The site on this universal stress protein from Burkholderiaceae poses a mixed chemical problem. Much of it is loop, with backbone groups, acids and arginines close to aromatic side chains, so a binder must suit polar and greasy surfaces at once.

The target sequence: MTGAAYSKIVVAVDGSSTSELAVDEAIRVASAGGATVLALYVVDTGTPMFDAGYYDPSQLQKAFEESGQRALQGAAQRLARAGVAHESRLVTAAAVPGDIGASINEAAREWGADLLVIGTHGRRGVRRLVLGSVAEAVIRQSTVPVLLVRGEAKND

The starting minibinder, 87 residues in four helices: SKEKIKQFRINVLLVGLKKAIDKIEKMKEKDDEDLRTLKELREYFEEFRKNRNISVKTIRKVYKFAKDVLYDYDLMNMKNHLDDVFN

Predicted structure:
Amino acid sequence: MTGAAYSKIVVAVDGSSTSELAVDEAIRVASAGGATVLALYVVDTGTPMFDAGYYDPSQLQKAFEESGQRALQGAAQRLARAGVAHESRLVTAAAVPGDIGASINEAAREWGADLLVIGTHGRRGVRRLVLGSVAEAVIRQSTVPVLLVRGEAKND
Amino acid sequence: SKEKIKQFRINVLLVGLKKAIDKIEKMKEKDDEDLRTLKELREYFEEFRKNRNISVKTIRKVYKFAKDVLYDYDLMNMKNHLDDVFN
Repeated sequence: MTGAAYSKIVVAVDGSSTSELAVDEAIRVASAGGATVLALYVVDTGTPMFDAGYYDPSQLQKAFEESGQRALQGAAQRLARAGVAHESRLVTAAAVPGDIGASINEAAREWGADLLVIGTHGRRGVRRLVLGSVAEAVIRQSTVPVLLVRGEAKND
Repeated sequence: SKEKIKQFRINVLLVGLKKAIDKIEKMKEKDDEDLRTLKELREYFEEFRKNRNISVKTIRKVYKFAKDVLYDYDLMNMKNHLDDVFN
């Protein structure tokens, strides 16, 4: 087969310091084998219905997309500084509404990823590591290896 | 305008609060801390939904609460949206 362990790595980005650690780990793995990294941000489009009066749903959507693009720009800068071949993708059409994990899996499958990298963190004050709902959904549905990158619980 | 920014921040905050409420309501098992958090979320959500003339100080207070809840319940993409609007 090829000489590289992994060729196409997806890393899930969500704007958090935990996802930055996930990007760093994707860099380490990609650098070892010369892989290309796709930085992926899923816009959370499952907007709940409520009567609030003074909002424009399209203005909210545009703002959320802009937030996602900024997070991807940060990930891309880290990848570029490391000399890692990379792409960025903003996902705005949910595979399953309200299921970010399903959207990650679908985008990774479509891109042909052979590794998924995801950050996870503990809930503050919880006596054991609680797997986040996004990571749980990704693991349940993934057909490729998933590398979980554990963030430290923040002291408050 | 400052009033338009304030109203937009309230809108994003309402979305964040509602997503946190929906997340906790769907959990099969809830401890006392989950139930206390849910009660507090519902109180802020109803206050902001019904009254759009909330002080900037109160909006900032509820933002700090909401971002911590979104973190604790793994709603990180929504937390990113909220932080971006408030910073």

All structures and binding changes here come from a model's predictions, not from measurements. Each binder mutant is compared with the baseline, the best design so far.

Problem: What does F to V at position 8, in helix 1, do?

Solution: Predicted affinity falls. The binder's F8 ring rests against target Q59, L60 and A63, while valine holds no lasting contact, probably because it is too short to reach that helix.

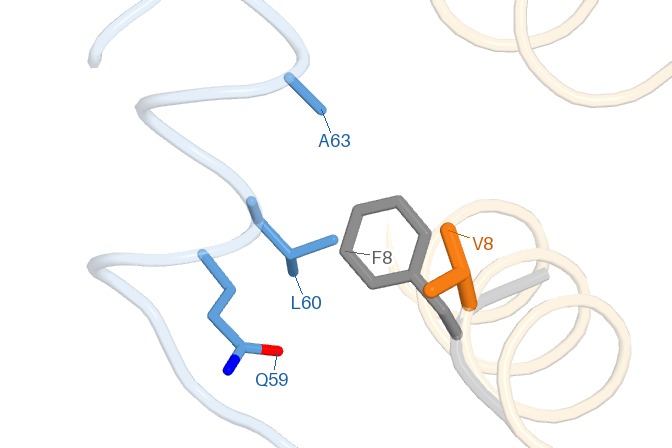
F to V at position 8 beside target Q59, L60 and A63, with the old side chain gray, the new one orange and target residues blue. Each close-up shows one of several predicted models, with close polar atoms joined by dashes; the discussion ignores those that don't recur across predictions.

Problem: How does D to L at position 74, in the loop between helices 3 and 4, fare?

Solution: The modelled interface deteriorates sharply. Binder D74 touches target G132 and hydrogen bonds to the backbone of S133 and V134. The mutant cannot be placed reliably, plausibly because a leucine side chain offers those backbone groups no partner.

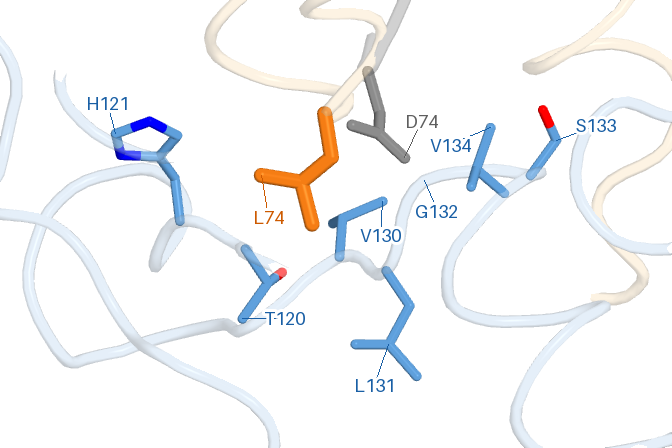
D to L at position 74, near target G132, S133 and V134.

Problem: What follows from Y to Q at position 73, in helix 3, plus M to K at position 76, in helix 4?

Solution: The pair is predicted to impair binding severely, leaving the binder's placement uncertain. In the baseline, Y73 lies against target R123 and hydrogen bonds to it, while binder M76 meets target D14 and H121. Losing the ring or adding a charge could each be responsible.

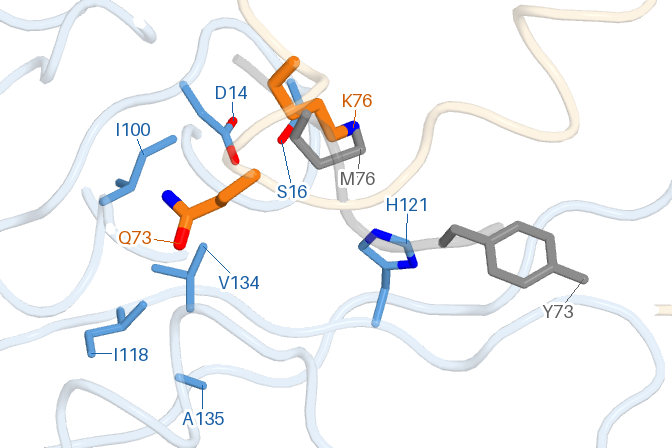
Y to Q at position 73 and M to K at position 76, overlaid on the baseline pose near target D14 and H121.

Problem: What about N to A at position 11, in helix 1, with F to I at position 45, in helix 2?

Solution: The modelled interface improves, and both mutations enter the baseline. Alanine gives up the asparagine's hydrogen bond to the target Y54 backbone but nestles against Y54 and Y55. Isoleucine loses the phenylalanine's contact with target F50. Farther away, binder H81 gains hydrogen bonds to target Y41 and the D44 backbone, so the binder may settle differently, though neither mutation can be credited alone.

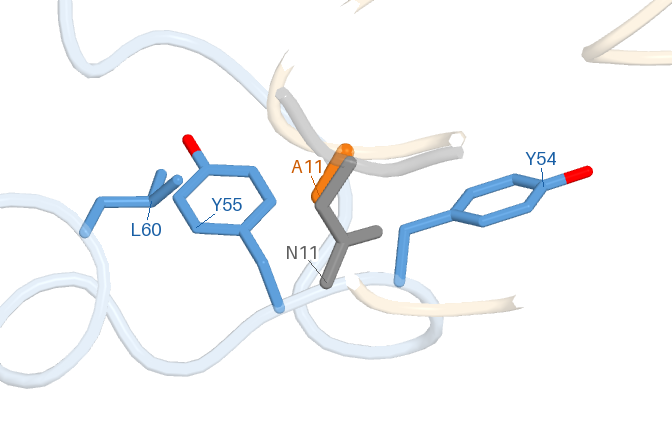
N to A at position 11, with target Y54, Y55 and L60.

Problem: What is the effect of H to E at position 81, in helix 4?

Solution: Predicted affinity rises, and E81 is carried forward. Glutamate keeps the hydrogen bonds to target Y41 and the D44 backbone, stays against F64, and trades contact with V43 for S67. A carboxylate on a flexible arm may accept those bonds more comfortably than a histidine ring.

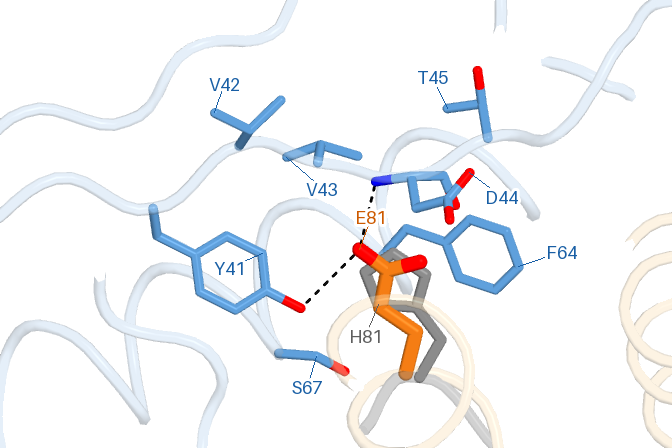
H to E at position 81, among target Y41, D44, F64 and S67.

Problem: What happens with E to D at position 81, which shortens the acid by one carbon?

Solution: This is expected to reduce affinity greatly. Aspartate hydrogen bonds to target Y41 and S67 but no longer reaches D44 or its backbone. With the charge unchanged, length appears to be what matters.

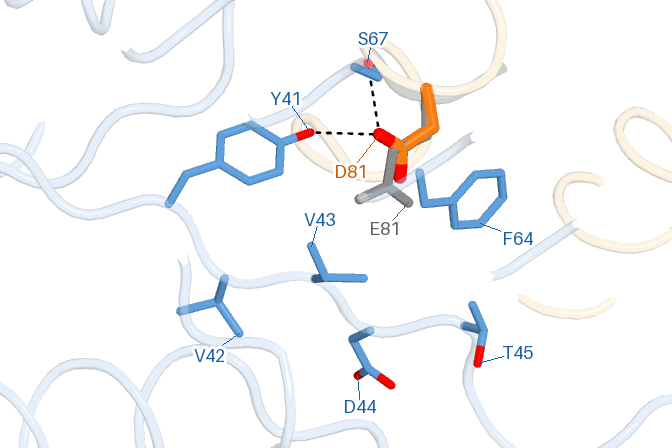
E to D at position 81, among target Y41, D44, F64 and S67.

Problem: How do N to T at position 80 and E to R at position 81, neighbors in helix 4, perform together?

Solution: Predicted affinity decreases steeply. Threonine hydrogen bonds to the target D14 backbone and arginine to the target D44 backbone, but both positions lose their bonds to target Y41. That loss is a likely cause, although the charge reversal and the branched threonine cannot be judged separately.

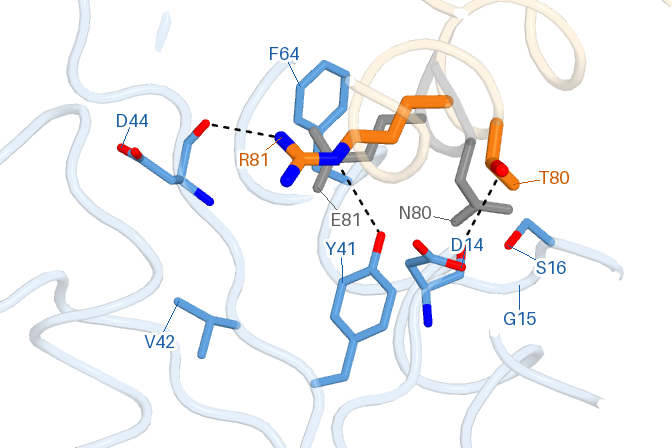
N to T at position 80 and E to R at position 81, near target D14, Y41 and D44.

Problem: What comes of L to Y at position 14, in helix 1, with M to R at position 76?

Solution: The modelled interface deteriorates. Tyrosine exchanges leucine's contacts with target F50 and Y54 for a hydrogen bond to D51. Arginine adds a salt bridge to target D14 and hydrogen bonds to H121 and the G119 backbone, while binder F48 loses its backbone bond to target Y54. The new polar contacts may not repay the cost of shedding water.

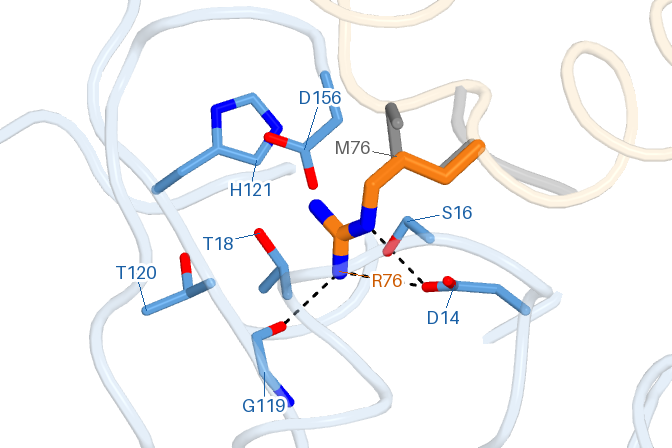
M to R at position 76, beside target D14, G119 and H121.

Problem: Where does F to L at position 48, in helix 2, with N to E at position 51, in the following loop, lead?

Solution: Predicted affinity falls a long way, and no dependable bound structure emerges. In the baseline, F48 bonds to target Y54 through its backbone, which leucine also has, and binder N51 only grazes that tyrosine. These contacts do not explain so large a change.

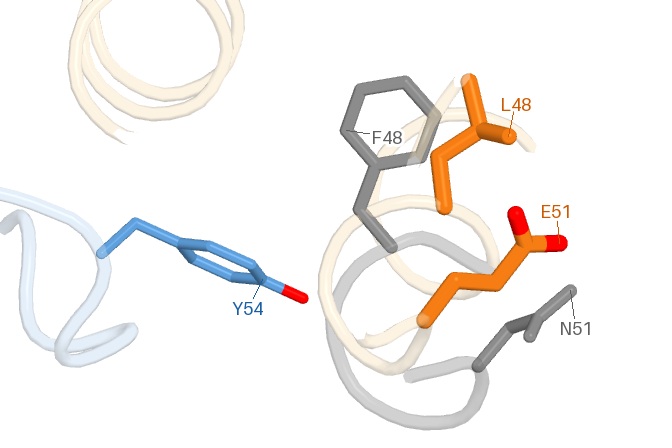
F to L at position 48 and N to E at position 51, overlaid on the baseline pose beside target Y54.

Problem: What if K to E at position 18, in helix 1, accompanies E to H at position 81?

Solution: The combination is predicted to impair binding substantially. Binder K18 leans on target M49, which glutamate scarcely reaches. Histidine keeps the bond to target Y41 but lacks the one to the D44 backbone. The earlier comparison at position 81 suggests that histidine accounts for some of the loss.

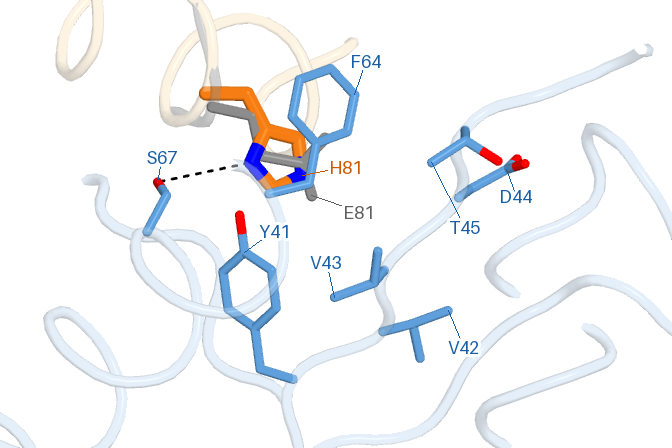
E to H at position 81, with target Y41, D44 and F64.

Problem: How does the design respond to Y to R at position 73 plus D to H at position 84, in helix 4?

Solution: The modelled interface deteriorates badly. Arginine loses the tyrosine's hold on target R123, perhaps through repulsion between like charges. Histidine merely brushes target S67 and R70, where aspartate makes a hydrogen bond and a salt bridge, respectively. Either loss could matter.

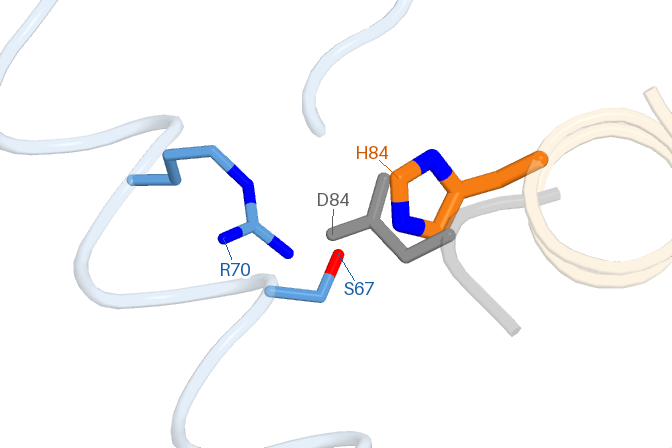
D to H at position 84, next to target S67 and R70.

Problem: What does N to V at position 80 do by itself?

Solution: Predicted affinity decreases sharply. Asparagine sits against target D14 and G15 and hydrogen bonds to Y41, whereas valine only contacts S16. As with threonine, a branched side chain goes with loss of the Y41 bond, suggesting that the amide fits this polar spot.

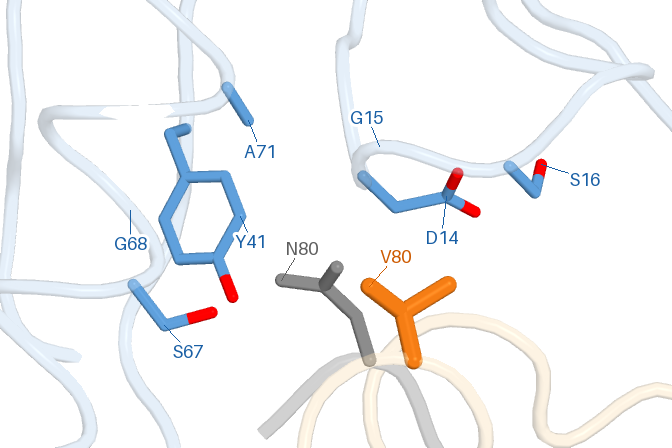
N to V at position 80, near target D14, G15, S16 and Y41.

Problem: And L to V at position 14?

Solution: Predicted affinity is essentially unchanged, so the baseline keeps leucine. Valine loses contact with target F50 and Y54 and only skims M49. New contacts from binder V15 to target P48 and from binder K19 to the target T45 backbone may compensate.

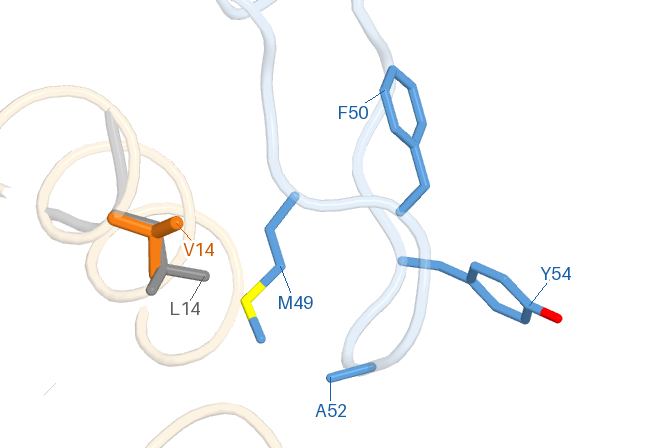
L to V at position 14, with target M49, F50 and Y54.

Problem: What results from Y to E at position 73?

Solution: It is expected to reduce affinity drastically, and the binder has no trustworthy placement. An acid might seem a natural partner for target R123, but tyrosine offers a flat ring as well as a hydrogen bond. Glutamate, glutamine and arginine all lack that ring, which may be the important feature.

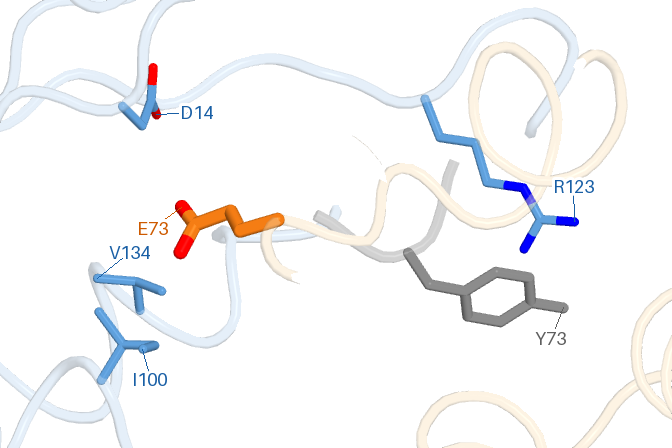
Y to E at position 73, overlaid on the baseline pose near target D14, I100, R123 and V134.

Problem: How do K to E at position 4 and K to H at position 23, both in helix 1, turn out?

Solution: Together they are predicted to improve binding, and the mutant becomes the baseline. Position 4 has no persistent target contact with either residue, while histidine settles against target S133, which lysine hardly meets. Binder D22 gains a hydrogen bond to target T47, and binder R49 a salt bridge to target D51. Closer fit or reduced positive charge could contribute.

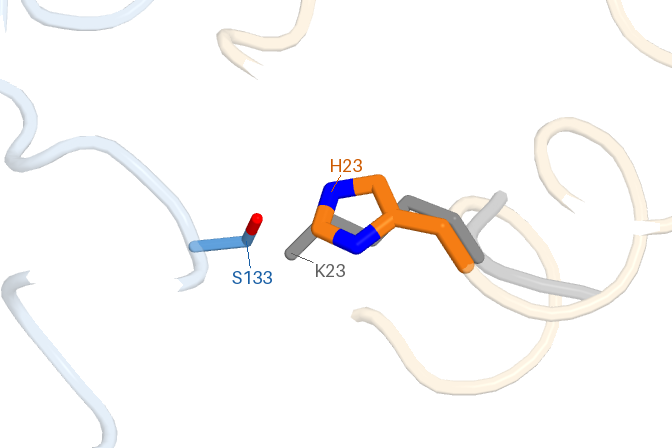
K to H at position 23, beside target S133.

Problem: What is the effect of D to T at position 74?

Solution: Predicted affinity falls steeply. In this baseline, aspartate hydrogen bonds to target T120 and H121 and touches G132. Threonine only rests against H121. Since leucine also fares poorly, this spot seems to call for a carboxylate, for which a hydroxyl is no substitute.

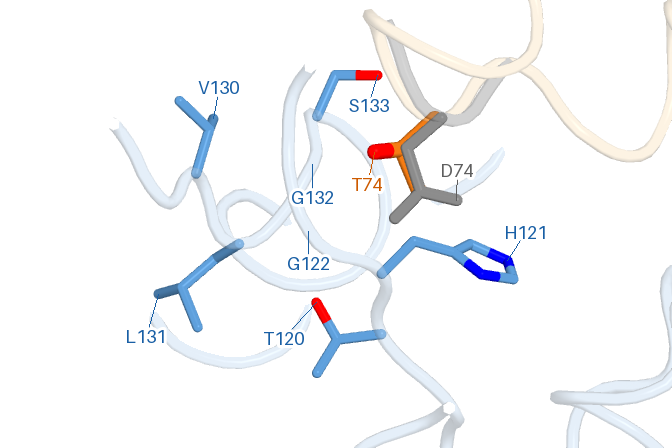
D to T at position 74, among target T120, H121 and G132.

The best design overall carries N to A at position 11, F to I at position 45, H to E at position 81, K to E at position 4 and K to H at position 23. Its predicted affinity is far above that of the start, and its interface is modelled with confidence.

Its sequence: SKEEIKQFRIAVLLVGLKKAIDHIEKMKEKDDEDLRTLKELREYIEEFRKNRNISVKTIRKVYKFAKDVLYDYDLMNMKNELDDVFN

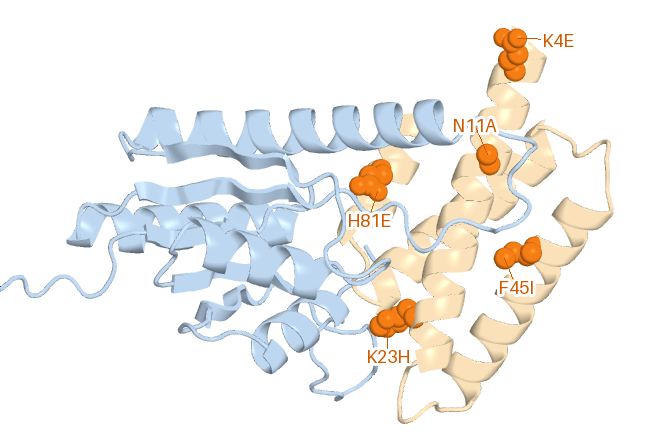
The final complex, with the target pale blue, the binder pale orange and side chains that differ from the start as orange spheres.

The predictions favor a precisely fitted polar core in and just before the binder's helix 4. Aspartate at position 74 engages target T120 and H121, asparagine at 80 bonds to target Y41, and glutamate at 81 spans target Y41 and the D44 backbone. Aromatic rings are favored at binder position 8, against target Q59, L60 and A63, and at 73, against target R123. Binder M76 and D84 look worth keeping, as do A11, I45, E4 and H23, though the evidence for each comes only from paired mutations. Position 14 tolerates valine.

The changes to avoid are shortening the side chain at binder position 8 or 81, putting branched residues at 74 or 80, and replacing the ring at 73 with a charge. On this target, reach and hydrogen bond geometry appear to count for more in predicted binding than simply adding opposite charges.